# Fitting a minibinder to a short-chain dehydrogenase/reductase

How do you grip a surface where greasy side chains lie among charged ones? A binder has to cover the hydrocarbon while finding partners for the polar groups it takes out of water. That is the problem at this site on a short-chain dehydrogenase/reductase, faced here by a helical minibinder of 90 residues.

The target sequence is: MSKTIFITGAGTGLGKGTALGLAKKGHHVIAAVEIMAQITSLREEAEAAGVNLEVIKLDITNKRDQELVADYDYDIFVANAAIGEGGPIAEIPVDRVRDIFETNVFSTLENAQIAAKKFVEKGRGKIIFLSSIAGIVGMPYLAAYASTKHAIEAIAKAMKAELEEFNVQVATINPGPYETGFNDRMFEEKWKWYDPKKNFTPEKSIGEMEQILDSQFDPDDMIAKMVEVVEADHHAFRTAYPQEAEDQMKQEEQKNWDARI

The starting design is: RDRDRDGDGDRDRDRDRDREEKIRKILEFLDEIKEFVKNYFQVMKNKAQGKDDGVKYAEHHKKFFKDEYGLDLEDLIEIAKAFEEYKKSQ

All structures and outcomes here come from computation, and none from experiment. Each design adds one mutation to the running best, which at first is the starting design, and is compared with it.

## Helix 1 at the target's M36

Does E32L weaken predicted binding? Yes, severely. In the starting design, E32 on the binder's helix 1 rests against the target's M36. Leucine might seem a natural partner for methionine, but this design has no reliable bound arrangement, so its contacts cannot be read. Perhaps the polar end of glutamate matters here.

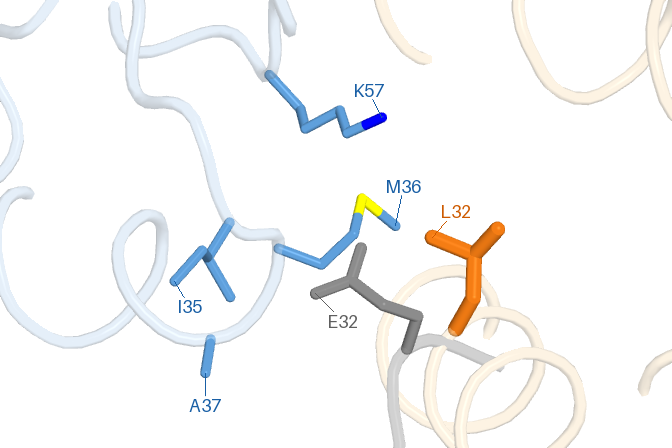
E32L beside the target's I35, M36, A37 and K57, with the old side chain gray, the new one orange and target residues blue. Throughout, dashed lines are the polar contacts of just the one model drawn; the text goes by what most predictions agree on, which may be fewer bonds.

## Helices 3 and 2

Which direction does the modelled affinity move with E78K? Nowhere; it stays about where it was. This position on the binder's helix 3 makes no lasting contact with the target as either glutamate or lysine, which probably explains why reversing its charge matters so little. E78 stays.

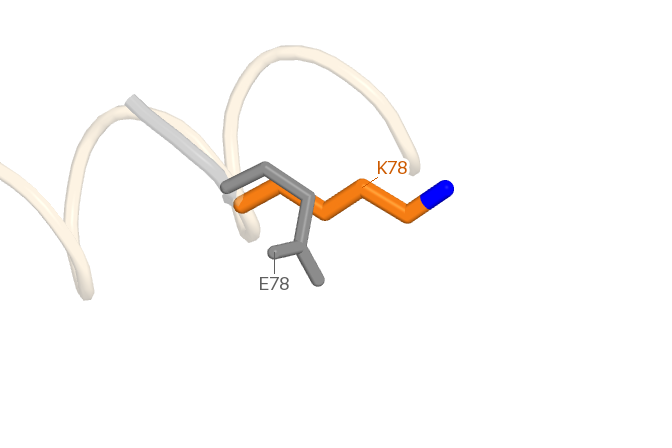
E78K, with no target residue near enough to be drawn.

Is there any binding benefit from H60R? None; it is predicted to be a large liability. H60, on the binder's helix 2, lies against the target's R64 and L68 and hydrogen bonds to D65 and the backbone of R64. With arginine, the binder cannot be placed with confidence. A longer, positively charged side chain may overshoot those partners and repel R64.

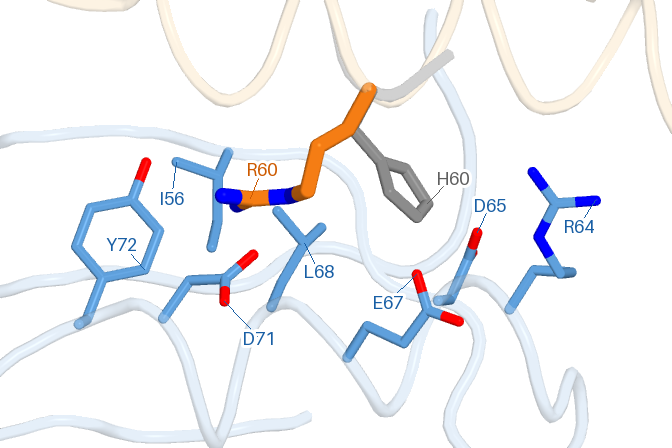
H60R, laid onto the earlier design's pose, among target residues including R64, D65 and L68.

## Along helix 1

What does E35D do to the computed affinity? It lowers it. The binder's E35, on helix 1, leans on the target's M36 and A37. Aspartate keeps the charge but is one carbon shorter, and the binder's placement becomes uncertain. Lost reach is a plausible cause.

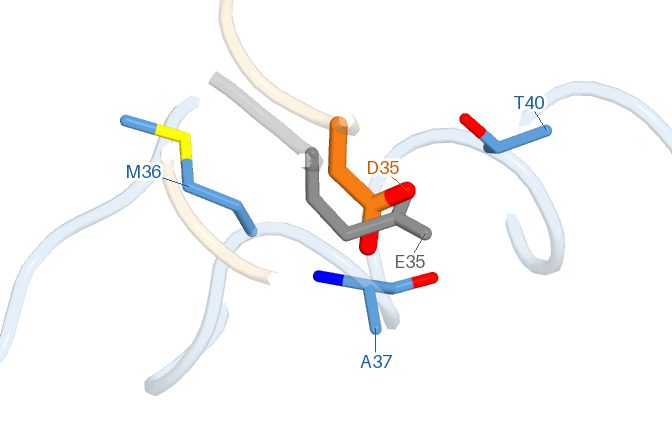
E35D near the target's M36, A37 and T40.

Would the binder bind better or worse after N46E? Better, according to the prediction. N46 on the binder's helix 1 has no consistent partner, whereas glutamate forms a salt bridge with the target's R43. Pairing opposite charges at a previously idle position is the likely gain. The design with N46E becomes the running best.

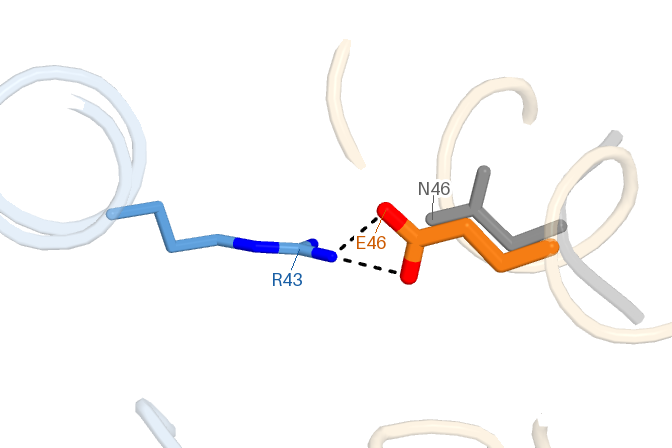
N46E beside the target's R43.

Would K38S help or hurt the modelled interaction? Neither, really. The binder's K38, also on helix 1, only grazes the target's T40, and the shorter serine makes no regular contact. There seems to be little to lose, and the mutation is not carried forward.

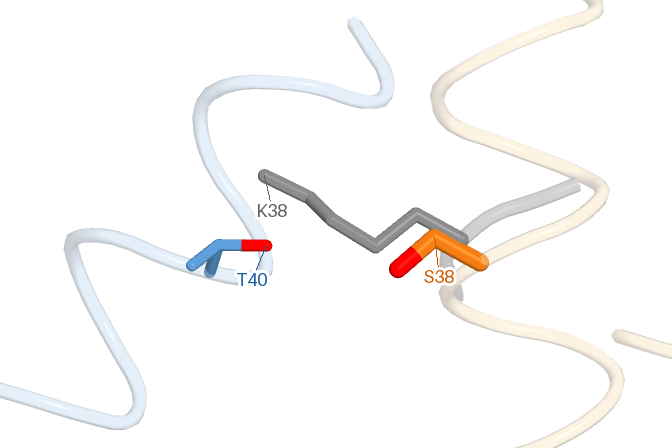
K38S beside the target's T40.

## Around the target's I56 and M36

Does Y57I weaken the expected binding? Yes, by a wide margin. In the running best, Y57 on the binder's helix 2 sits against the target's I39 and I56. Another isoleucine looks compatible, yet no dependable complex emerges. Its branching near the backbone may fit poorly, or the position may need a side chain that can hydrogen bond.

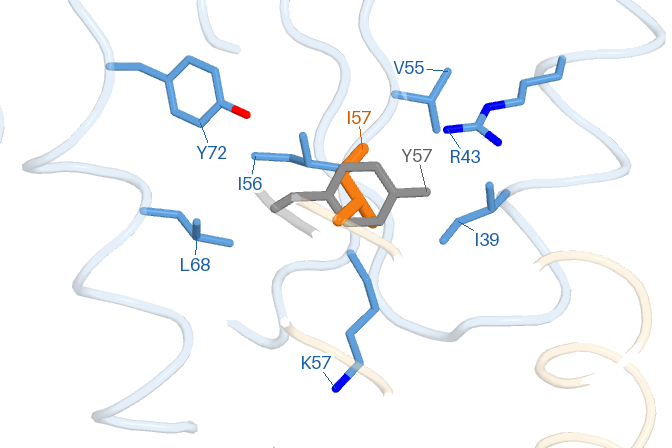
Y57I among target residues including I39, I56 and L68.

Which way does the predicted affinity move with E35I? Downward. Isoleucine on helix 1 touches the target's M36 and A37 just as glutamate does, but other contacts shift. The binder's Y57 picks up the target's M36 and K57, while the binder's E32 loses its contact with the target's I35 and its hydrogen bond to the backbone of M36. The short, branched side chain may reseat the helix at E32's expense.

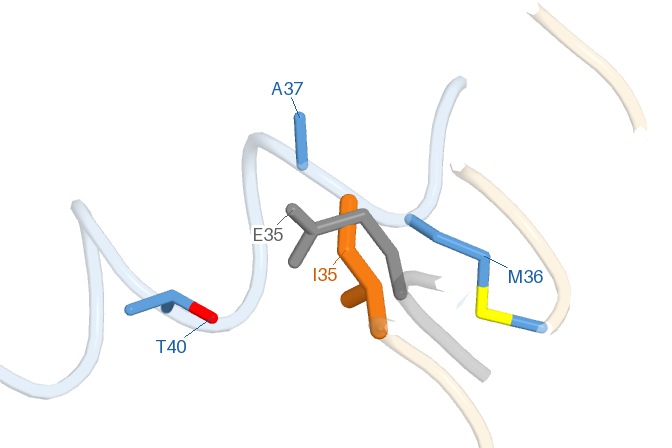
E35I with the target's M36, A37 and T40.

Does F36M bring any binding benefit? No, the computed penalty is large. The binder's F36, on helix 1, presses its ring against the target's M36, and with methionine in its place the bound arrangement is in doubt. A flat, rigid ring probably supports the target's flexible side chain better than a second flexible chain can.

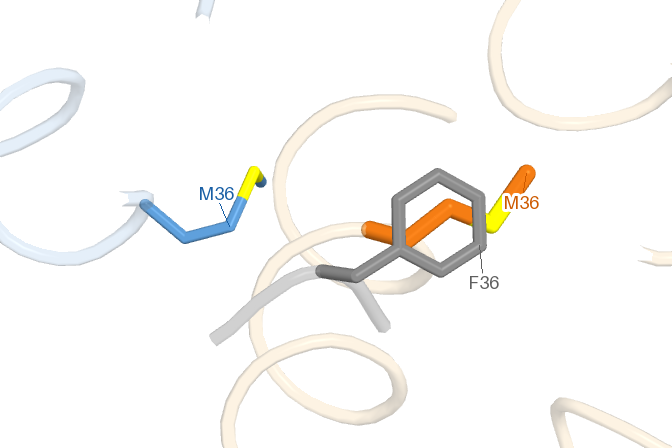
The binder's F36M beside the target's M36.

What does E35Y do to the modelled affinity? It raises it greatly. Tyrosine keeps this helix 1 position's contacts with the target's M36 and A37 and extends to T40. Since the shorter aspartate and isoleucine both fare worse than glutamate, reach and covered surface appear to matter more here than charge. E35Y joins N46E in the running best.

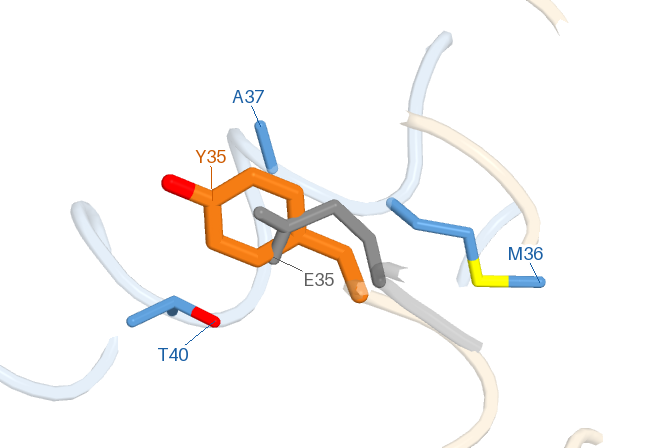
E35Y with the target's M36, A37 and T40.

## The contact face of helix 2

Is binding expected to be better or worse after K56N? Far worse. K56, on the binder's helix 2, lies along the target's D71 and Y72 and hydrogen bonds to the backbone of D71. Asparagine merely brushes Y72, presumably because it is too short to span the gap. A new contact between the binder's D67 and the target's R64 does not compensate.

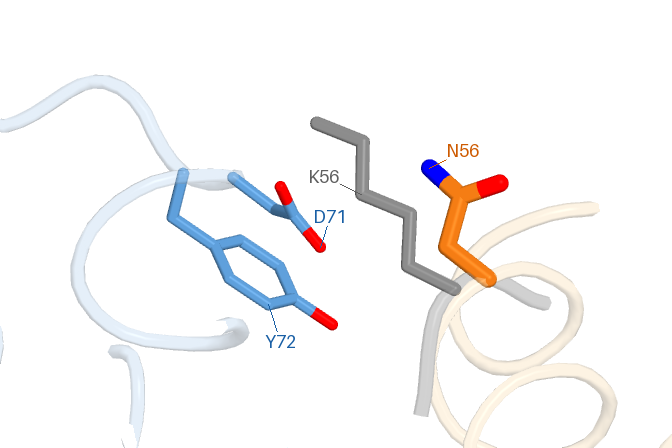
K56N near the target's D71 and Y72.

Would H60Y help or hurt the predicted interaction? Hurt, and badly. Tyrosine retains the contacts of this helix 2 histidine with the target's R64, D65 and L68. It even adds packing against D65 and a hydrogen bond to that residue's backbone. The contacts do not explain the result, a reminder that more of them need not mean a better fit.

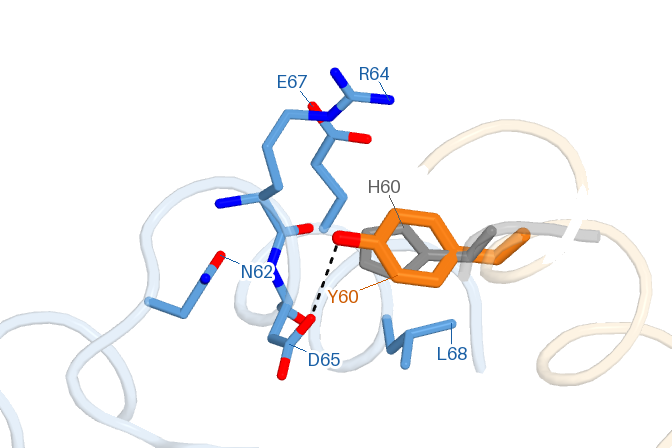
H60Y among target residues including R64, D65 and L68.

Does Y57N weaken the computed binding? No, it strengthens it. Tyrosine on helix 2 now touches the target's I39, I56 and L68, and asparagine keeps only I56 among these. In exchange, it hydrogen bonds to the backbone of the target's K57 and makes a backbone hydrogen bond to Y72. The binder's loop residue G54 also gains a backbone hydrogen bond to the target's E54.

Given the isoleucine result, shrinking the side chain is not enough; a small polar one seems to let these hydrogen bonds form. Y57N is carried forward with E35Y and N46E.

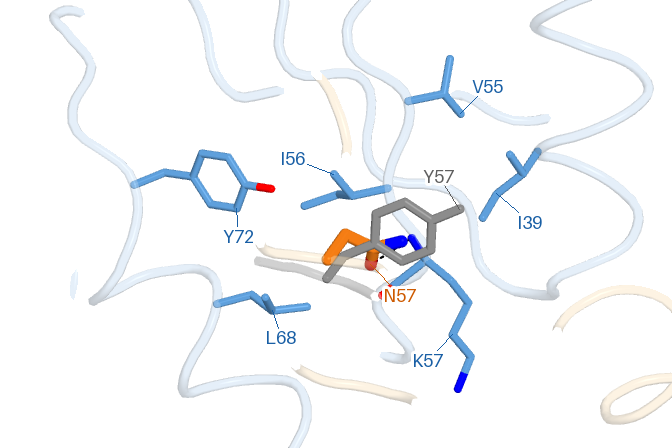
Y57N among target residues including I56, K57 and Y72.

## Beside the target's I35 and R64

Where does the expected affinity go with E32W? Down. The binder's E32 on helix 1 touches the target's I35 and M36 and hydrogen bonds to the backbone of M36. Tryptophan keeps only the packing against M36, and the binder's K56 stops resting on the target's D71. Neither tryptophan nor leucine offers a side-chain hydrogen bond acceptor, which may be why both fall short of glutamate.

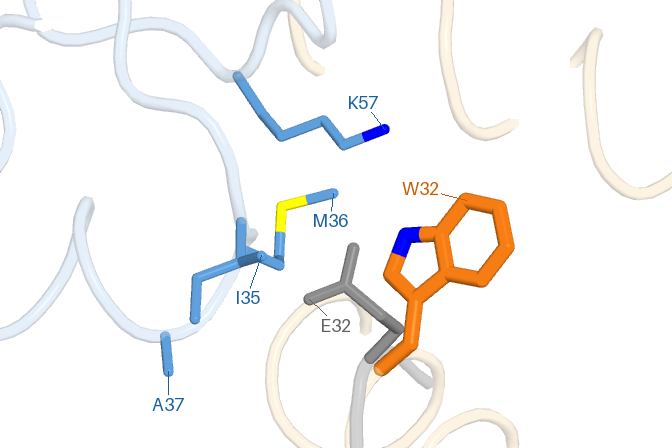
E32W beside the target's I35, M36, A37 and K57.

Any binding benefit from K63R? No benefit and no harm is predicted. K63 on the binder's helix 2 places a positive charge near the target's R64, and arginine only skims that residue. The charge is unchanged and no substantial contact forms, so there is probably little to gain. K63 stays.

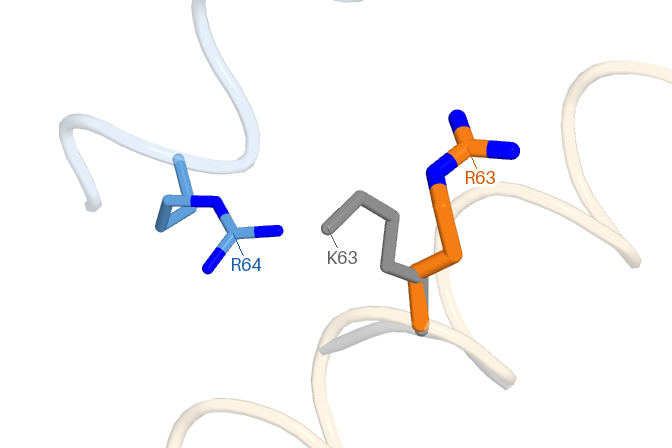
K63R beside the target's R64.

## The whole interface

The best design overall is E35Y/N46E/Y57N. Its interface is modelled with confidence, and it is predicted to bind far better than the starting design.

Its sequence is: RDRDRDGDGDRDRDRDRDREEKIRKILEFLDEIKYFVKNYFQVMKEKAQGKDDGVKNAEHHKKFFKDEYGLDLEDLIEIAKAFEEYKKSQ

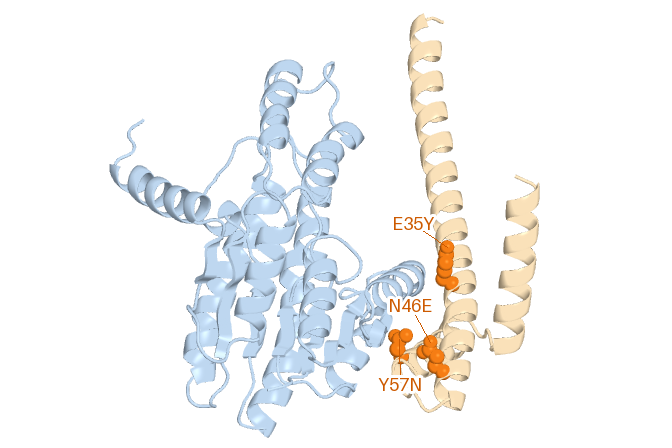
The final complex, with the target pale blue, the binder pale orange and the side chains of E35Y/N46E/Y57N as orange spheres.

So what does this target want from a binder? On helix 1, the predictions favor surrounding the target's M36 with a glutamate at binder position 32 to bond to its backbone, a far-reaching tyrosine at 35 and a phenylalanine ring at 36. Farther along, they favor a glutamate at 46 to pair with the target's R43.

On helix 2, they favor a long lysine at binder position 56 to reach the target's D71, a small polar asparagine at 57 against the target's strand, and histidine at 60 beside the target's R64, D65 and L68. Binder positions 38, 63 and 78 look indifferent to the mutations tried.

The predictions argue against hydrophobic replacements at binder position 32, short side chains at 35 and 56, methionine at 36, isoleucine at 57, and the larger arginine or tyrosine at 60. Even beside a greasy patch, check which backbone hydrogen bonds a polar residue makes before replacing it.